A phenylalanine juts from a helix of CpcD, a protein from Cyanobacteriota, with charged and polar residues around it and a hydrophobic patch on the neighbouring strands. An antibody Fv was designed against this site.

Target sequence: MTHTYTPDSYRPYIIVASFPGQLPRAICRLYNQIDADDQVRFLQRQVGQGSFFVVFDPPQVLSEQK

Starting design: VH: EVQLVQSGAEVKKPGASVKVSCKASGYTSNILFLHWVRQAPGQGLEWIGGIFLPFGVPKYRQKFQGRVTMTADTSTSTVYMELSSLRSEDTAVYYCARGGFYDSSGNRLRYFDVWGQGTLVTVSS VL: DVQVTQSPSSLSASVGDRVTITCRSSQSLLNSIGKNDLSWYLHKPGKAPQLLIYEGSNRASGVPDRFSGSGSGTDFTLTISSLQPEDFATYYCMQMYDSPYTFGQGTKVEIK

Co-folded model of the target and the binder:
Amino acid sequence: MTHTYTPDSYRPYIIVASFPGQLPRAICRLYNQIDADDQVRFLQRQVGQGSFFVVFDPPQVLSEQK
Amino acid sequence: EVQLVQSGAEVKKPGASVKVSCKASGYTSNILFLHWVRQAPGQGLEWIGGIFLPFGVPKYRQKFQGRVTMTADTSTSTVYMELSSLRSEDTAVYYCARGGFYDSSGNRLRYFDVWGQGTLVTVSS
Amino acid sequence: DVQVTQSPSSLSASVGDRVTITCRSSQSLLNSIGKNDLSWYLHKPGKAPQLLIYEGSNRASGVPDRFSGSGSGTDFTLTISSLQPEDFATYYCMQMYDSPYTFGQGTKVEIK
Repeated sequence: MTHTYTPDSYRPYIIVASFPGQLPRAICRLYNQIDADDQVRFLQRQVGQGSFFVVFDPPQVLSEQK
Repeated sequence: EVQLVQSGAEVKKPGASVKVSCKASGYTSNILFLHWVRQAPGQGLEWIGGIFLPFGVPKYRQKFQGRVTMTADTSTSTVYMELSSLRSEDTAVYYCARGGFYDSSGNRLRYFDVWGQGTLVTVSS
Repeated sequence: DVQVTQSPSSLSASVGDRVTITCRSSQSLLNSIGKNDLSWYLHKPGKAPQLLIYEGSNRASGVPDRFSGSGSGTDFTLTISSLQPEDFATYYCMQMYDSPYTFGQGTKVEIK
């Protein structure tokens, strides 16, 4: 029988950090795009190096075809 | 919950270096920054700097630039602060603290919510 | 650099008194999502600092109801509504709006 997975929370905005010579890394997920953009600006100032940006990646719901 | 446990007290002579450790335990996967704060006798709290853990990138208060080094060992969840060319005015209790981003529940941490117990560093001749 | 200044530097009060401590910032601490990057800490000798108030007015978990924070932008107040014997300590405000992060000079509260 099929079971539908539902995630505990919806946080589709990923903050990604990228530094020269290292693989990019997702560092957190957020619900709100304005908040994610604000955090990118904060990280750019606080860290002072590297590159930070937001990726939209909604959680994959395991649906057996609807 | 997160706990921060620091290394023990140190006694040093002027000109030496000290390396203090801060080990995180509990739910450590959402710790993105650790900071160091000190208090000299009769003085207030002073931020020294912090480290962005995913890439081990430090940022220091300018007055410590050139004398402080912050590093992290992610395999042991431990951050280190090394202060060189010690002077008597570096006598203080040194604290590590968590803050500066989000926890796993999405709460902003623009404050220090978890602190280490402190490490007394005494610099005397 | 963002500077924060506390007033008073020290005070003496009796158990049961209402105590207020102010913190003033050289620039607004209100961030772009409407939160104030100002926090209050209690510090006793031999202990780690303890978070009391975050974002200007939110009481941290486990902090008694007698502690409250108010204000926004540049002017903030910590209030202890009924001082208890365990409340003698030094209190600090701190801004985390921009580095270097800075603490107020502290307010020592002495119980008469």

All structures and binding outcomes here were computed, with no experimental backing. Numbering is sequential along each chain. Binder residues are marked VH or VL, and unmarked residues belong to the target. Each candidate was built on, and compared with, the best design so far, called the baseline.

## Candidate 1

VH V57L, VH R108Y and VH R110N together appeared to boost predicted binding. In CDR-H3, VH 108 traded salt bridges with D35 and D38 for packing against F42 and L43, while VH 110 kept F42 but lost its hydrogen bond to Q39. In CDR-H2, VH L57 rested on F19. Covering the helix's hydrophobic face may have helped, though the pose also shifted. This became the baseline.

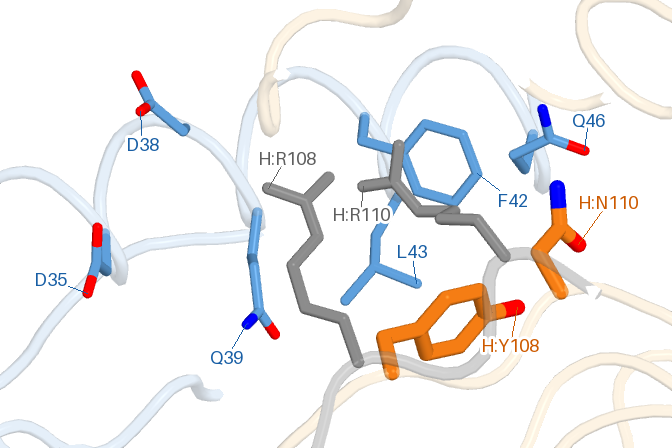
VH R108Y and VH R110N near target D35, D38, F42 and L43, with old side chains gray, new ones orange and target residues blue. The close-ups each come from a single predicted structure, whose polar contacts are dashed; some don't hold up in repeat predictions, and the text doesn't count them.

## Candidate 2

With VH F33L and VH Y102W in place, predicted binding was far weaker than the baseline's. VH F33 in CDR-H1 had touched V47, and VH Y102 in CDR-H3 had lain against I27 and C28 while hydrogen bonding to Q39. The variant could not be placed reliably on the target, so its contacts offered no explanation.

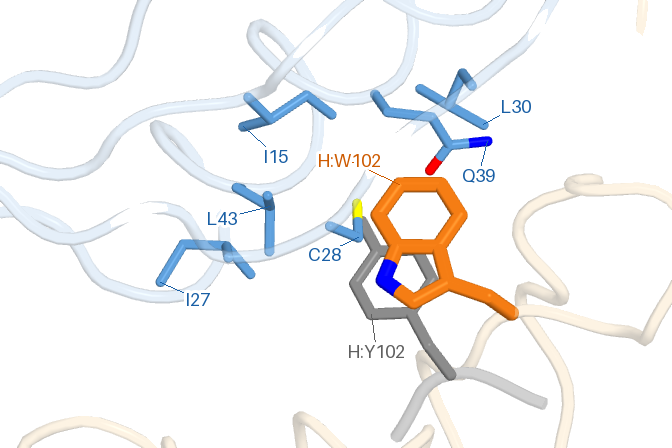
VH Y102W beside target I27, C28 and Q39.

## Candidate 3

In the VH P54Q and VL Y101H variant, the binder's modelled hold was far weaker. VH 54 in CDR-H2 kept its backbone hydrogen bond to R25, but VL 101 in CDR-L3 lost its hydrogen bond to Q46, and VH Y102 lost packing against I27 and Q39. Removing proline's rigidity may have contributed, but neither substitution was tested alone.

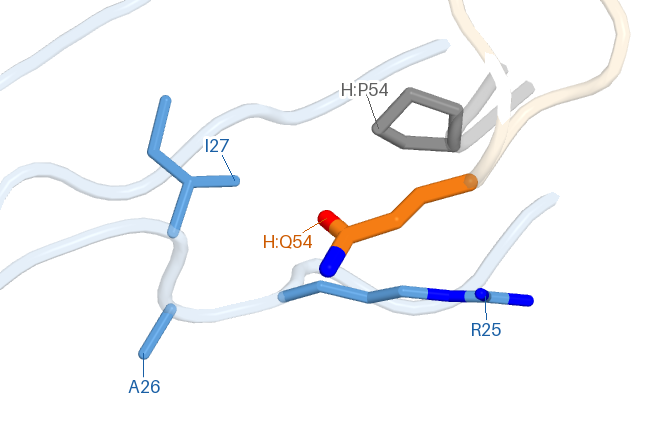
VH P54Q beside target R25, A26 and I27.

## Candidate 4

VH S104E and VH Y108L appeared to strengthen predicted binding. VH 104 kept its backbone hydrogen bond to R11. VH L108 retained F42 and L43 and added Q39, while VL S32 gained a hydrogen bond to the F42 backbone. Leucine plausibly fitted the helix more snugly than tyrosine, though the glutamate may have shared the credit. Both were carried forward.

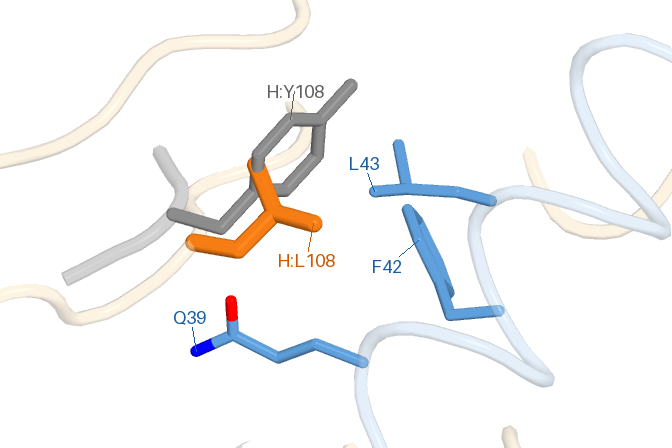
VH Y108L beside target Q39, F42 and L43.

## Candidate 5

With VH N110H and VL Y97F in place, computed binding fell far below the baseline's. VH H110 still met F42, and VL F97 kept its backbone hydrogen bond to R45 but not to Q46. In CDR-L1, VL N31 left F42 and VL S32 lost its bonds to the helix backbone, suggesting that the disturbance spread between loops.

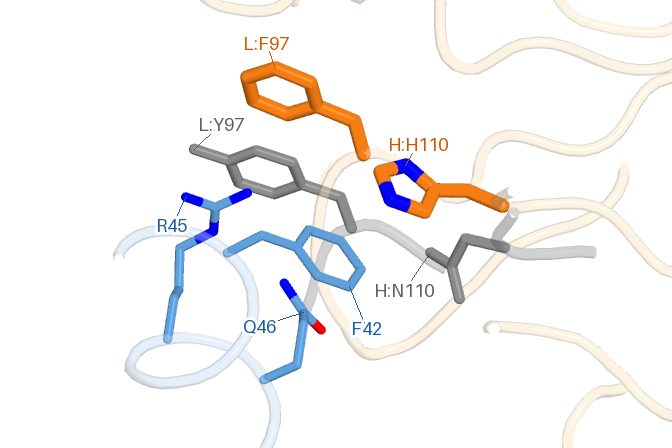
VL Y97F and VH N110H near target F42, R45 and Q46.

## Candidate 6

In the VH N110F and VL Y101N variant, the predicted hold was essentially unchanged. VL N101 still hydrogen bonded to Q46 but no longer packed against it, while VH F110 reached both F42 and Q46. The new ring may have compensated for the lost one. The baseline stayed.

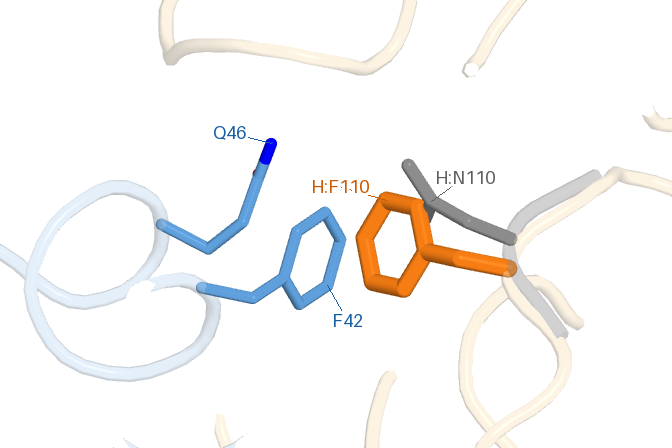
VH N110F beside target F42 and Q46.

## Candidate 7

VH K59D, VL N31V and VL S32T appeared to compromise predicted binding severely. VH 59 in CDR-H2 lost its hydrogen bond to the Q46 backbone, as expected when a long donor becomes a short acid. VL V31 left F42, VL T32 lacked the serine's bonds to D38 and F42, and VL I33 came off the helix too. Either loop could have accounted for the loss.

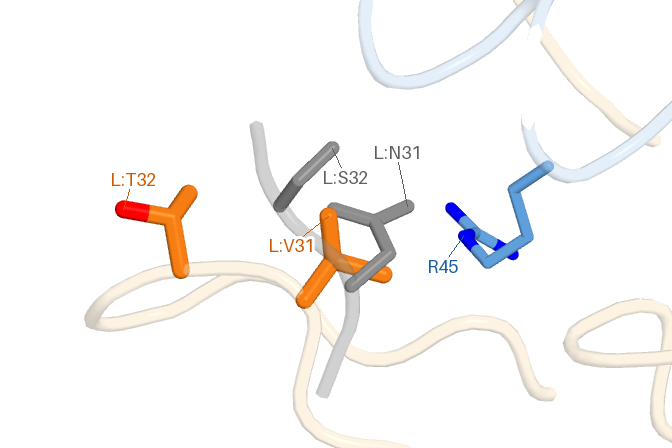
VL S32T and VL N31V near target R45, with the old binder laid onto the new pose.

## Candidate 8

With VH S105T, VH N107G and VL I33V in place, modelled binding was far weaker. The CDR-H3 positions only grazed the target, before and after. VL V33 kept D38 but lost Q39 and F42, and its neighbours again lost helix contacts. That pointed to CDR-L1, although glycine could also have loosened CDR-H3.

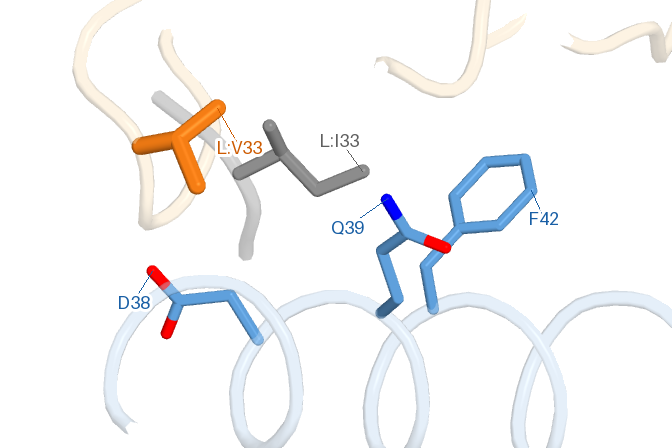
VL I33V beside target D38, Q39 and F42.

## Candidate 9

In the VH E104Y and VL I33Y variant, the computed hold was weaker. VH 104 preserved its backbone bond to R11, whereas VL Y33, like valine, kept only D38. The same loss with smaller and larger side chains suggested that isoleucine's shape suited this spot.

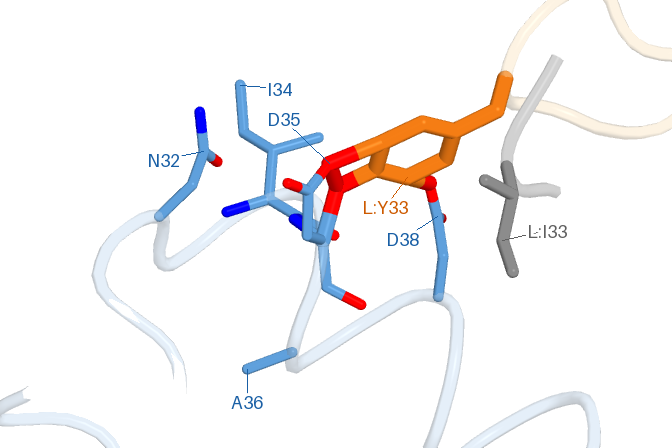
VL I33Y near target I34, D35 and D38, with the old binder laid onto the new pose.

## Candidate 10

VH N110R and VL Y101S appeared to improve predicted binding. Arginine, the starting residue at VH 110, kept F42 and now formed a salt bridge with D38, despite lying near the positive R45. VL S101 largely let go of Q46, while VH F33 regained L43 and Q46, and VH K59 moved its bond to the R45 backbone. The charge pairing may have outweighed the lost tyrosine contacts, or serine may have made room. This became the baseline.

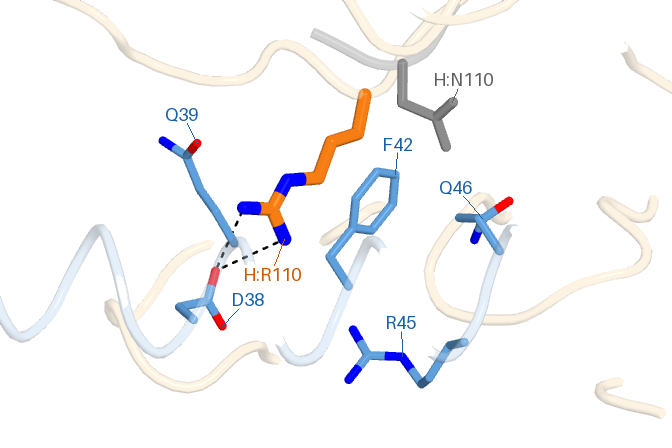
VH N110R among target D38, F42 and R45.

## Candidate 11

With VH L32V, VH L57P and VH E104R in place, predicted binding was weaker than the baseline's. VH V32 in CDR-H1 no longer reached I27. VH R104 lost the backbone bond to R11, possibly through charge repulsion. VH P57 kept F19 and added Q49, but nearby VH P54 lost R25 and I27, hinting at a reshaped CDR-H2.

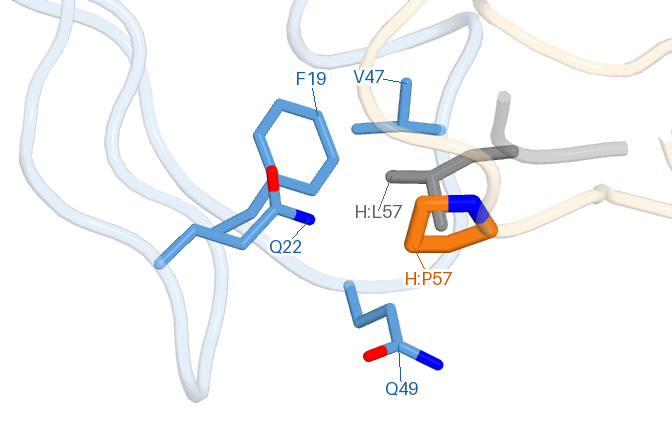
VH L57P near target F19, V47 and Q49.

## Candidate 12

In the VH Y102I and VH N107Q variant, the modelled hold was about the same. VH I102 kept C28 but gave up I27 and Q39. The longer VH Q107 hydrogen bonded to D35, and the VH L108 backbone to Q39, perhaps balancing those losses. Neither substitution was kept.

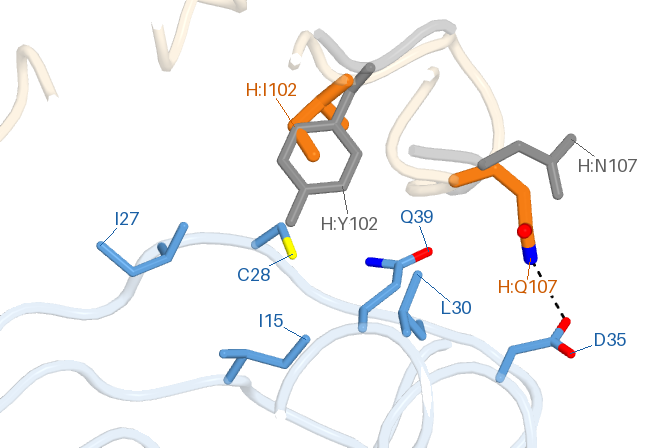
VH Y102I and VH N107Q near target I27, C28, D35 and Q39.

## Candidate 13

VH L108F and VL Y97F appeared to weaken predicted binding. VH F108 kept Q39 and F42 but lost L43, and CDR-H3 backbone bonds to R11 and Q39 disappeared. VL F97 again lost the bond to Q46. As with tyrosine, a ring at VH 108 seemed to fit less well than leucine.

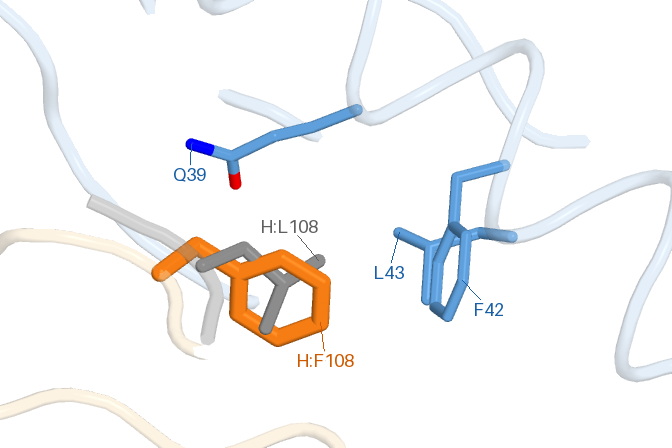
VH L108F beside target Q39, F42 and L43.

## Candidate 14

With VH F52M, VH N107Q and VH R110D in place, computed binding was weaker. VH M52 in CDR-H2 still touched F19 and the target's F52, but not V47. VH D110 lost the salt bridge, bringing negative charge toward D38. VH Q107 again bonded to D35, apparently without offsetting these changes.

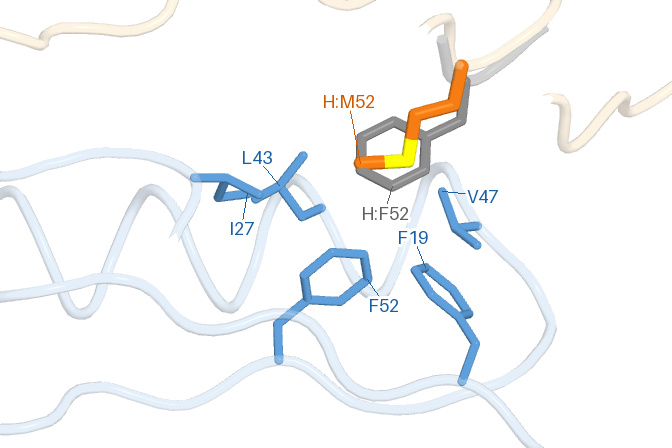
VH F52M among target F19, V47 and F52.

## Candidate 15

In the VH Y102D and VH G106P variant, the predicted hold was weaker. VH D102 made no lasting contact where tyrosine had covered I27, C28 and Q39. VH P106 touched L30 but lost glycine's backbone bond to Q39. Aspartate probably suited this largely nonpolar patch poorly, and proline may have constrained the loop.

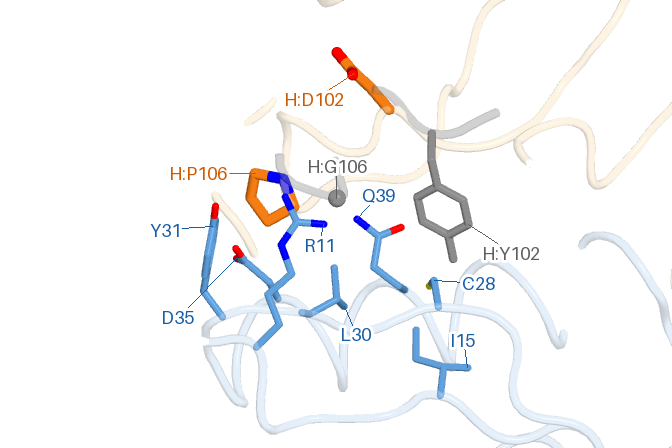
VH G106P and VH Y102D near target C28, L30 and Q39.

## Candidate 16

VH L57V, VH F112A and VL Y97F appeared neutral for predicted binding. VH V57 kept F19 and added Q49, and VH 112 in CDR-H3 had no persistent target contact in either form. VL F97 retained R45 while losing the Q46 bond, which suggested that its partner substitutions mattered more in candidates 5 and 13. The baseline stood.

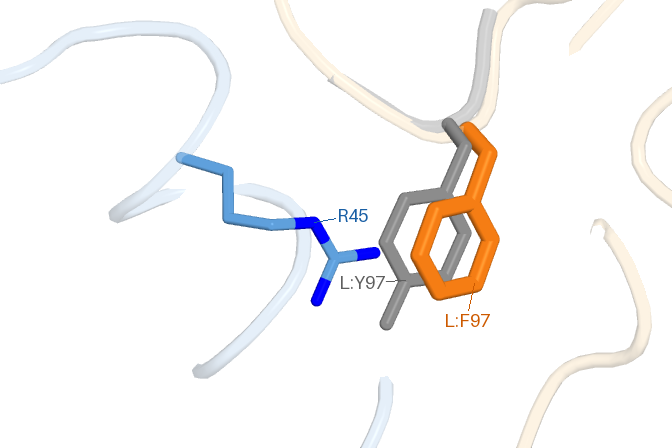
VL Y97F beside target R45.

## The best design and the target's preferences

Candidate 10 ranked best, with predicted binding far above the start's and a confidently modelled interface. It differed from the start by VH V57L, VH S104E, VH R108L and VL Y101S.

Final design: VH: EVQLVQSGAEVKKPGASVKVSCKASGYTSNILFLHWVRQAPGQGLEWIGGIFLPFGLPKYRQKFQGRVTMTADTSTSTVYMELSSLRSEDTAVYYCARGGFYDESGNLLRYFDVWGQGTLVTVSS VL: DVQVTQSPSSLSASVGDRVTITCRSSQSLLNSIGKNDLSWYLHKPGKAPQLLIYEGSNRASGVPDRFSGSGSGTDFTLTISSLQPEDFATYYCMQMYDSPSTFGQGTKVEIK

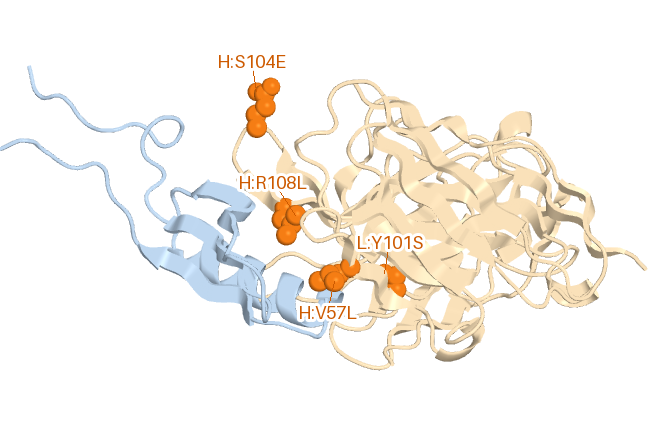
The final complex, with the target pale blue, the binder pale orange and side chains that differ from the start as orange spheres.

Substitutions always came in groups, so preferences at single positions remained inferences. Along the helix, the predictions favored leucine at VH 108 against F42 and L43, arginine at VH 110 paired with D38, and a long donor at VH 59. They also favored a small polar VL S32 and an aliphatic VL I33 beside D38.

Over the patch around F19, I27 and V47, the favored design used aromatic VH F33, VH F52 and VH F55, supported by VH L32, VH P54 and a hydrophobic residue at VH 102. VL 101 did not need a ring, and VH 57 accepted leucine or valine.

The predictions argued against acids at VH 59, VH 102 and VH 110, arginine at VH 104 near R11, a ring in place of VH L108, adding or removing loop prolines, and resizing the CDR-L1 side chains that met the helix.